# Antibody side chains at the surface of an HxlR family regulator

A tyrosine on a helix of the target, an HxlR family transcriptional regulator from Bacteroidota, lies against the first light-chain loop of the starting antibody Fv.

Target sequence: MKQEAAYVCTVKDQEDLKYLQDTLYVISGKWRPQVMVAIYNGNHRYREIAKSIPGITFRMLSKELKEMEMNKLILREQDPDFPKTVTYNLTEYCASLYPLIQTMVKWAKSHREALK

Starting design: VH: QVQLVESGGGVVRPGRSLRLSCAASGFTFKDHSMNWVRQAPGKGLEWVAYILANVNPTYYRDSVKGRFTISRDDSKNTLYLQMNSLRTEDTAVYYCARPPKVRYRGGKKIVDSAVWGLGTTVTVSS VL: DIVMTQSPLSLSVTPGEPASISCRSSQSLLLLGGHSYLDWYLQKPGHSPQLLIYLASNRDSGVPDRFSGSGSGTEYTLKISRVEAEDVGVYYCMQTLQPPFTFGQGTKLEIK

A model of the two together, with the target as the first chain:
């Protein structure tokens, strides 16, 4: 049988749809990609992260960091010798998202070209 | 002193099983992702399996999927590789390896260097 | 799978002279315009591999400054400005962007 038919885009059962929704919940958010990239690029302290993201408020950043920590995407650490100095690091678990993010970016580039 | 020590290698016939162990010391094992890497005699390096820190998703090269299982016991600071249905092409020195990791603590950049064990030899022959 | 291709596969160098090893990947190792996920290792005869360079250009602690890494995207270079006898061994590039992680074939460096 030859591939002359259109693609079939299938998320076929409700369990798979629920997992897709979980993925979207973890990676979605107005600011979540920008916070993730900010830490990835070397901004590890709260004010550094905020400064690197134009338009983010401290309230928005605090919410994003809390949600990312709850989803095990970042590790918040407080130095015992400098308890007022908090640092944020991406976890190895967060790094497992990199292939997915790259695929999403690749698709988005193709999508933009398709809409020209 | 950061150290990785592999054990459990040996000579076995095809179709048999071996379990490799890697004892870690001198660092917080649970915070580090870990690799198994192998090297056949006279050949280059070949990645085998990877297990992430904390949440522990696992990844395998295609040629060992379904036959090998990477696992870890963070309470014993030990990494494992269960090797089932061994084949002659699995003959190699097997290295336990900690990849490099960059993190920040107290405003300081901390780089945890890569660490490799000395390897354990697995020979699969009839 | 990301294929890593090294050249040359063998290199014979007079002590004190420079050496250069290239590594090409079948797809970009540059993530989001930031880091390139490419490490360089040296395996000295009879020893385990040791890290030289991580993230394309960062020397590991204790690695002499005569070693330098450069490149981005799909092409990477390890340079040794002045080869010493202790540099003998097999050099590997390794992509660490995504599983399955892959090594180049290795470059054997020898002293003339």
């Amino acid at each position: 049988m030859k591939q002359e038919a259109a693609y079939v885009c299938t998320v076929k059962d409700q369990e798979d749809l629920k997992y897709l929704q979980d993925t979207l919940y973890v990676i979605s958010g107005k600011w979540r990609p920008q916070v993730m990239v900010a830490i990835y690029n070397g901004n590890h302290r709260y004010r550094e992260i905020a400064k690197s993201i134009p338009g983010i408020t401290f309230r928005m950043l605090s919410k994003e960091l809390k949600e990312m920590e709850m989803n095990k995407l970042i590790l918040r650490e407080q130095d015992p010798d400098f308890p007022k100095t908090v640092t944020y690091n991406l976890t190895e678990y967060c790094a497992s998202l990199y292939p997915l993010i790259q695929t999403m970016v690749k698709w988005a580039k193709s999508h933009r070209e398709a809409l020209k | 002193q950061v150290q990785l020590v592999e054990s459990g290698g040996g000579v076995v016939r095809p179709g048999r099983s071996l379990r490799l162990s890697c004892a870690a010391s001198g660092f917080t094992f649970k915070d580090h992702s870990m690799n198994w890497v192998r090297q056949a005699p006279g050949k280059g390096l070949e990645w085998v399996a990877y297990i992430l820190a904390n949440v522990n998703p696992t990844y395998y090269r295609d040629s060992v999927k379904g036959r090998f299982t990477i696992s870890r016991d963070d309470s014993k600071n030990t990494l494992y590789l269960q090797m089932n249905s061994l084949r002659t092409e699995d003959t190699a020195v097997y290295y336990c390896a900690r990849p490099p990791k960059v993190r920040y603590r107290g405003g300081k950049k901390i780089v945890d260097s890569a660490v490799w064990g000395l390897g354990t030899t697995v020979t699969v022959s009839s | 799978d990301i294929v890593m291709t090294q050249s040359p596969l063998s290199l014979s160098v007079t002590p004190g002279e420079p050496a250069s090893i290239s590594c090409r990947s079948s797809q970009s190792l540059l993530l989001l315009g930031g880091h390139s996920y490419l490490d360089w290792y040296l395996q000295k005869p009879g020893h385990s591999p040791q890290l030289l360079i991580y993230l394309a250009s960062n020397r590991d602690s204790g690695v002499p400054d005569r070693f330098s890494g450069s490149g981005s995207g799909t092409e990477y270079t390890l340079k040794i400005s002045r080869v010493e006898a202790e540099d003998v061994g097999v050099y590997y590039c390794m992509q660490t962007l995504q599983p399955p992680f892959t090594f180049g074939q290795g470059t054997k460096l020898e002293i003339k």

Every effect reported here rests on how a structure prediction model rates the interface, so structures and outcomes alike are computed, not measured. Numbering is sequential along each chain; antibody residues are labelled heavy or light, and all others belong to the target. Each design is built on and compared with the baseline, the best design so far.

## The light chain around Gln102

The first design has histidine in place of light Leu97, a CDR-L3 residue that grazes Gln102. Once it is introduced, the antibody becomes a weaker binder in the prediction. The complex cannot be modelled with confidence, so no contacts explain the loss.

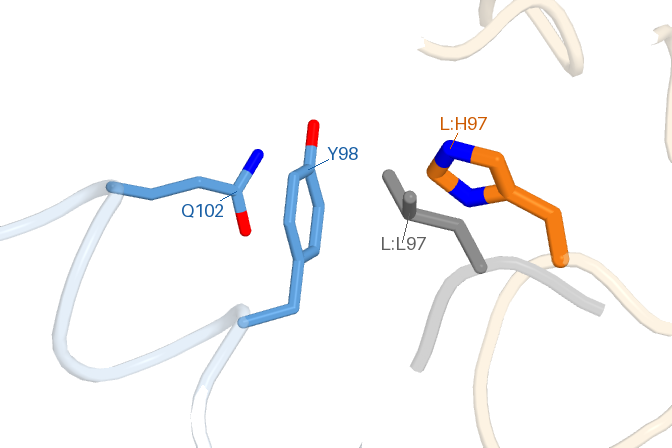
Histidine in place of light Leu97 near Tyr98 and Gln102, with the old side chain gray, the new one orange and target residues blue. Here and below, any dashes link polar atoms that lie close in one sampled model; a bond that most other predictions lack is treated as absent in the text.

Next comes isoleucine in place of light Leu31, which rests against Tyr40, Tyr98 and Gln102 from CDR-L1 and hydrogen-bonds to Tyr40 through its backbone. In a word, predicted binding is better, and this design becomes the baseline. Isoleucine keeps only the packing on Tyr40 and Tyr98, while heavy Arg103 and heavy Arg105 gain contacts around Glu77. Branching nearer the backbone may seat the whole Fv differently.

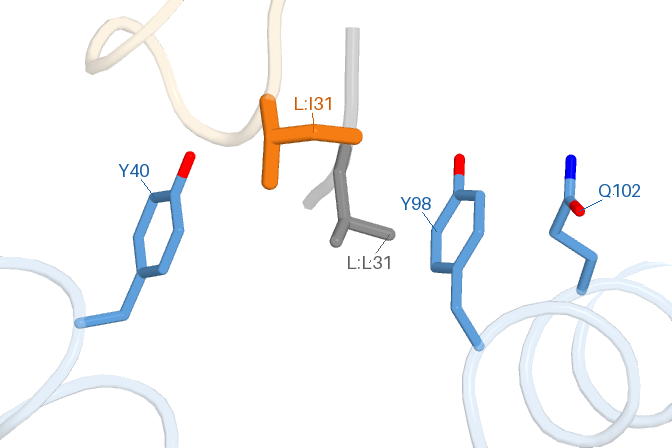
Isoleucine in place of light Leu31, with Tyr40, Tyr98 and Gln102.

## The acidic residues Glu77 and Glu92

One design combines phenylalanine in place of heavy Tyr59, which brushes Ser96, with glycine in place of heavy Arg103, which lies against Asn89 and forms a salt bridge with Glu77. Carrying both, the antibody is greatly impaired in predicted binding. No reliable arrangement emerges. A lost charge pair and a more flexible CDR-H3 are plausible causes, but the substitutions cannot be separated.

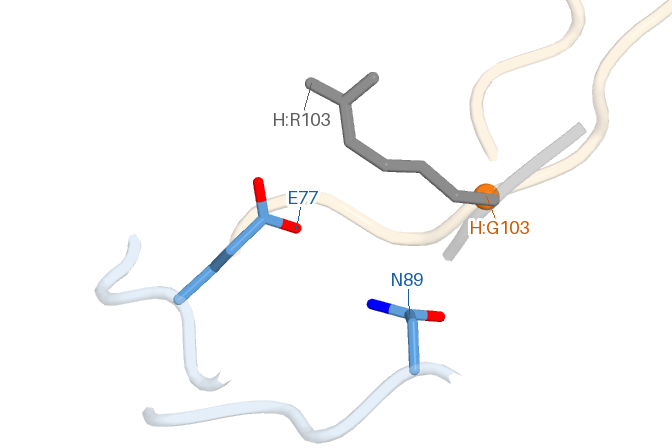
Glycine in place of heavy Arg103, with Glu77 and Asn89.

Another puts lysine in place of heavy Ser33, a hydrogen-bond partner of Glu92, and valine in place of light Ile31, which touches Tyr40 and Tyr98. Under this pair, computed affinity goes down sharply. The binding geometry is uncertain; lysine may be too long despite its complementary charge, or valine too short.

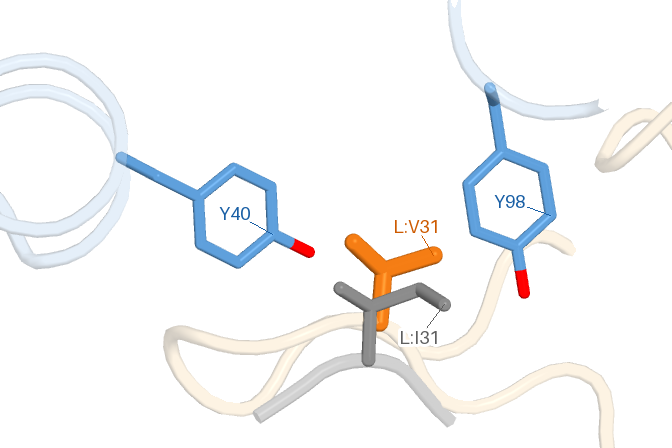
Valine in place of light Ile31, overlaid on the earlier design's pose, with Tyr40 and Tyr98.

## The helix and loop from Val37 to His44

The next design has arginine in place of light Gly34, which makes no consistent target contact. With this substitution, the antibody becomes a tighter binder in the model, and the arginine is carried forward. It lies along Tyr40 and Asn41 and hydrogen-bonds to their backbone, while light His35 regains contact with Tyr40. Carbonyls near a helix end often lack partners, which probably suits a long, positively charged donor.

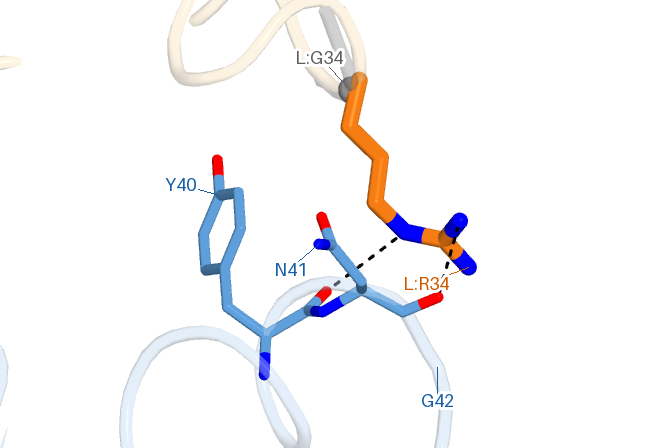
Arginine in place of light Gly34, with Tyr40, Asn41 and Gly42.

Leucine in place of heavy Tyr104 alters a residue that leans on His44 and bonds through its backbone to Asn89. Put briefly, the prediction is far worse. Leucine retains both contacts and adds a backbone hydrogen bond to Thr87, so the contacts do not explain the drop. A flat ring may simply fit histidine better.

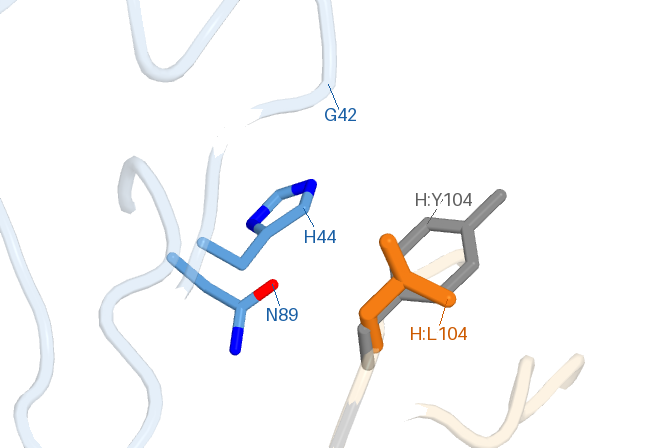
Leucine in place of heavy Tyr104, with Gly42, His44 and Asn89.

Glutamine in place of heavy Lys108, which just reaches Asp81, is paired with phenylalanine in place of light Leu32, which sits against Val37 and Tyr40. Carrying these, the antibody is impaired in modelled binding relative to the baseline. Glutamine finds no lasting partner, whereas phenylalanine keeps leucine's neighbours. Either lost charge or added bulk could be responsible.

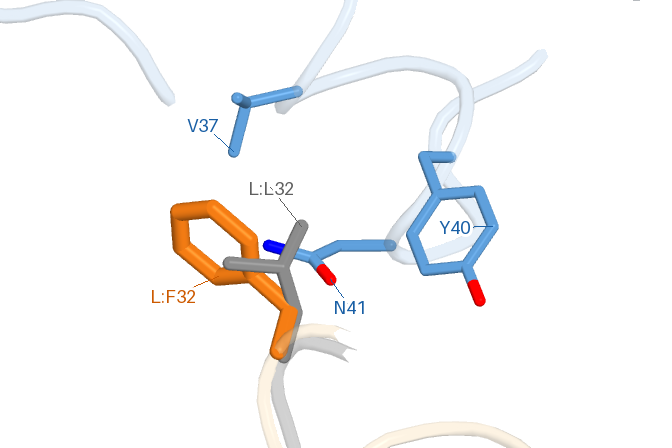
Phenylalanine in place of light Leu32, with Val37, Tyr40 and Asn41.

A further design has leucine in place of light Ile31 and phenylalanine in place of light His35; both outgoing residues touch Tyr40, and the isoleucine also meets Tyr98. Under these substitutions, predicted affinity falls. The packing persists and leucine bonds to Tyr40 through its backbone, but light Arg34 loses its bond to the Tyr40 backbone, suggesting a shifted loop.

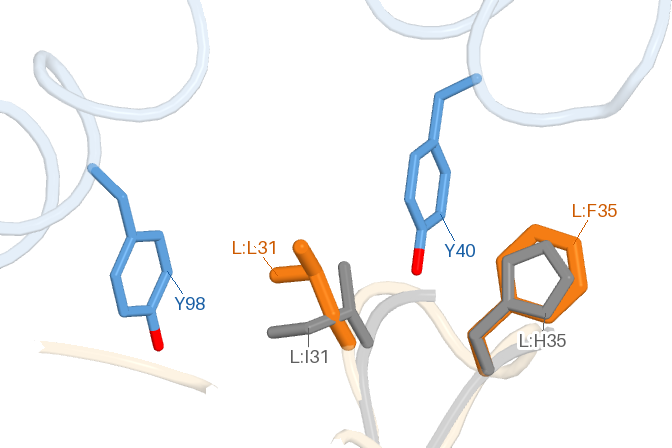
Leucine in place of light Ile31 and phenylalanine in place of light His35, with Tyr40 and Tyr98.

Tyrosine in place of light Leu32 changes only the residue facing Val37 and Tyr40. Once it is introduced, the antibody is expected to become a weaker binder. The ring keeps both neighbours and also reaches Asn41. As may be true of phenylalanine here, it is perhaps too bulky for the space.

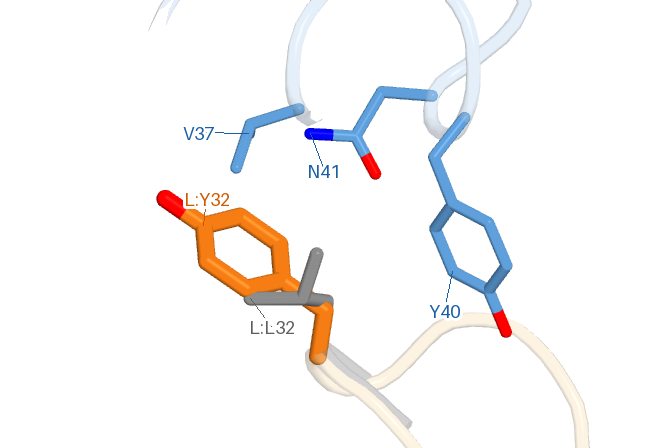
Tyrosine in place of light Leu32, with Val37, Tyr40 and Asn41.

## The heavy loops and the ring of Tyr40

Valine in place of heavy Pro57, which contacts Tyr93, accompanies leucine in place of heavy Arg105, which touches Pro80 and forms a salt bridge with Glu77. The computed verdict, in a word, is better, and both enter the baseline. Valine stays on Tyr93, and leucine lies against Glu77 and Asp79. Improved nonpolar packing may outweigh an exposed salt bridge, although neither substitution can be credited alone.

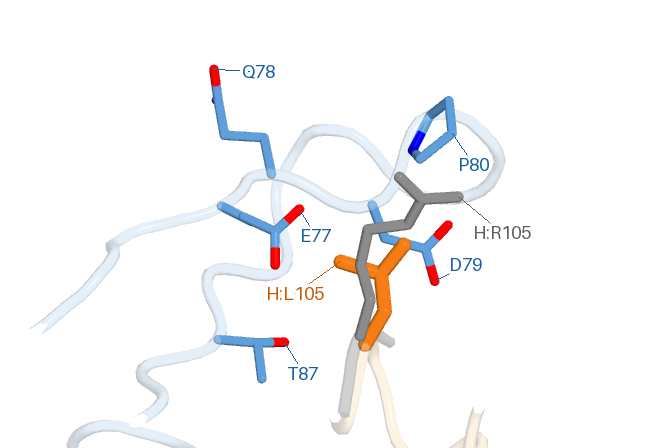
Leucine in place of heavy Arg105, with Glu77, Gln78, Asp79, Pro80 and Thr87.

Alanine in place of light Tyr37 changes a residue that both presses against Tyr40 and hydrogen-bonds to it. Carrying alanine, the antibody is impaired in predicted binding. The short side chain makes no stable contact, light Leu32 leaves Val37, and light Arg34 loses its bond to Tyr40. New light-chain contacts with Tyr40, Tyr98 and Pro99 apparently fail to compensate.

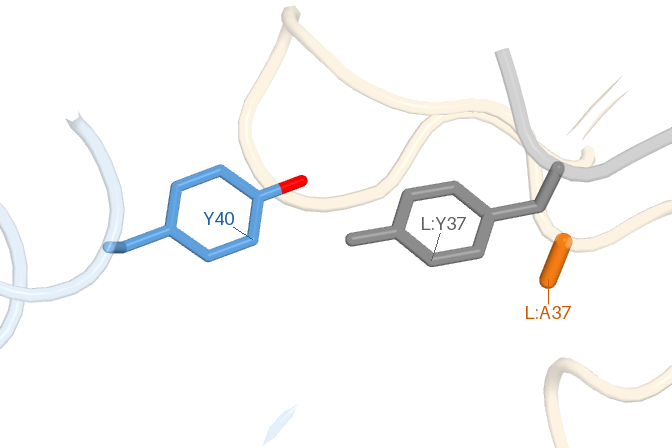
Alanine in place of light Tyr37, with target Tyr40.

Glycine in place of the same light Tyr37 comes with isoleucine in place of heavy Leu52, which rests on Glu92 and Tyr93. Under this pair, modelled affinity holds roughly steady. Glycine has no persistent contact, isoleucine keeps leucine's partners, and new contacts include heavy Val55 with Lys72 and the backbone of heavy Gly106 with Arg45. These gains may offset the missing ring, but isoleucine is not tested alone.

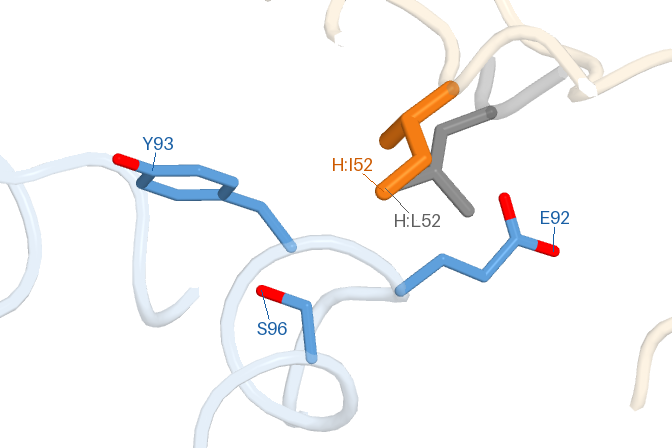
Isoleucine in place of heavy Leu52, with Glu92, Tyr93 and Ser96.

Tyrosine in place of heavy Arg103 exchanges the salt-bridge partner of Glu77. Once it is introduced, the antibody is predicted to bind neither appreciably more tightly nor more weakly, and the baseline stands. Tyrosine only skims Asn89, while the light chain trades some packing for backbone hydrogen bonds to Gln102 and Tyr40. The salt bridge thus seems dispensable, and lost charge alone is unlikely to explain the earlier design with glycine here.

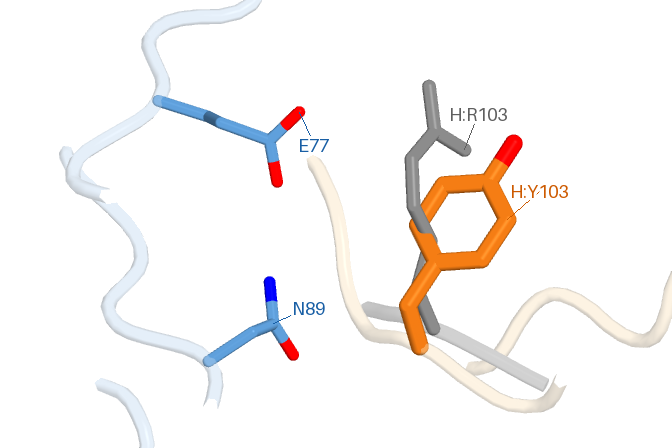
Tyrosine in place of heavy Arg103, with Glu77 and Asn89.

## CDR-L1 along Tyr40 and Asn41

Glycine in place of light Arg34 restores the starting residue where arginine grips Tyr40 and Asn41. In a word, predicted binding is worse. Glycine holds neither, and light His35 slips off Tyr40, supporting the inference that arginine secures this loop.

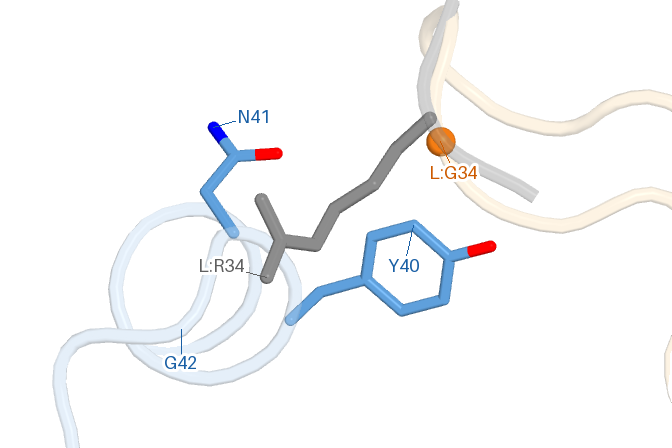
Glycine in place of light Arg34, with Tyr40, Asn41 and Gly42.

Glycine in place of light Arg34 then appears with threonine in place of light Tyr37, another partner of Tyr40. Carrying both, the antibody is severely impaired in computed binding. Neither new residue steadily engages the target, and light His35 again loses Tyr40. Since the drop exceeds that with glycine alone, the tyrosine probably contributes in its own right.

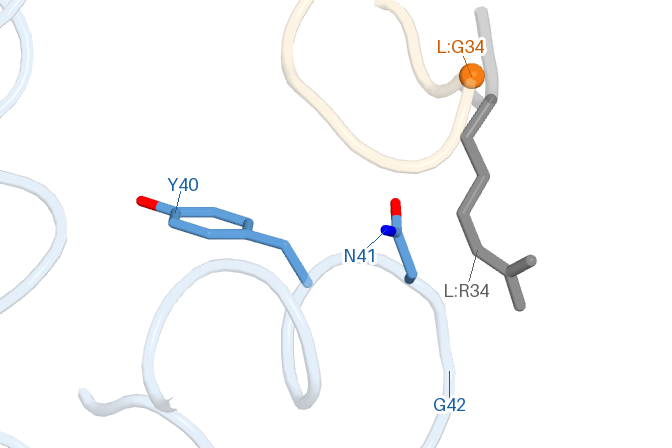
Glycine in place of light Arg34 in the paired design, with Tyr40, Asn41 and Gly42.

Leucine in place of light Ile31, the neighbour of Tyr40 and Tyr98, is also examined alone. Under this substitution, expected affinity goes down. Leucine adds contact with Gln102 and a backbone bond to Tyr40, but light Leu32 parts from Val37. Side-chain shape seems to matter more than added contacts.

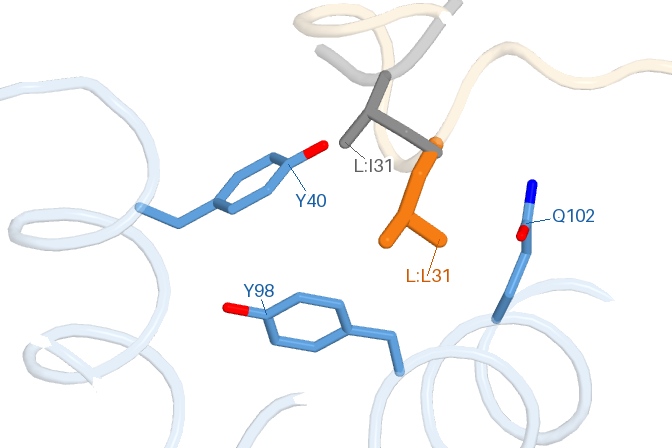
Leucine in place of light Ile31, with Tyr40, Tyr98 and Gln102.

## The whole interface

The best design has isoleucine in place of light Leu31, arginine in place of light Gly34, valine in place of heavy Pro57 and leucine in place of heavy Arg105. Its predicted binding is far better than that of the start, and its interface is modelled with moderate confidence.

Final design: VH: QVQLVESGGGVVRPGRSLRLSCAASGFTFKDHSMNWVRQAPGKGLEWVAYILANVNVTYYRDSVKGRFTISRDDSKNTLYLQMNSLRTEDTAVYYCARPPKVRYLGGKKIVDSAVWGLGTTVTVSS VL: DIVMTQSPLSLSVTPGEPASISCRSSQSLLILGRHSYLDWYLQKPGHSPQLLIYLASNRDSGVPDRFSGSGSGTEYTLKISRVEAEDVGVYYCMQTLQPPFTFGQGTKLEIK

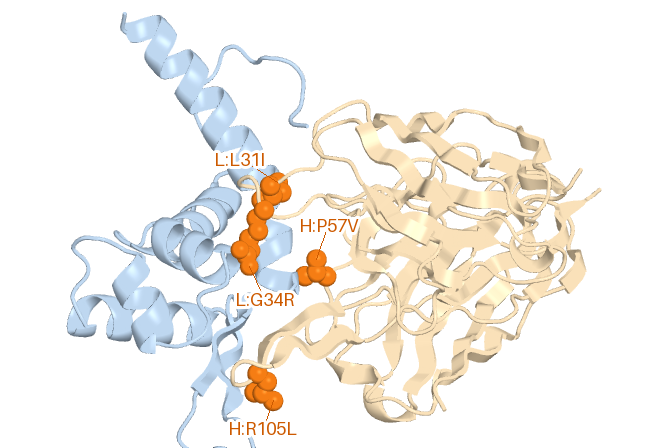
The final complex, with the target pale blue, the antibody pale orange and side chains that differ from the start as orange spheres.

The predictions favor a CDR-L1 that encloses target Tyr40: isoleucine at light 31, leucine at light 32, arginine at light 34 to reach the backbone of Tyr40 and Asn41, and histidine retained at light 35. Tyrosine is preferred at light 37, although one paired design tolerates its loss.

On the heavy chain, they favor tyrosine at 104 against His44 and, as a pair, nonpolar valine at 57 against Tyr93 and leucine at 105 against Glu77 and Asp79. Heavy Leu52 and heavy Val55 also cover Tyr93, heavy Ser33 and heavy Lys108 supply polar partners for Glu92 and Asp81, and heavy 103 accepts arginine or tyrosine.

They disfavor leucine at light 31 or heavy 104, tyrosine and possibly other rings at light 32, glycine at light 34, and histidine at light 97. Lysine at heavy 33 and glycine at heavy 103 also warrant caution, though each is seen only alongside another substitution.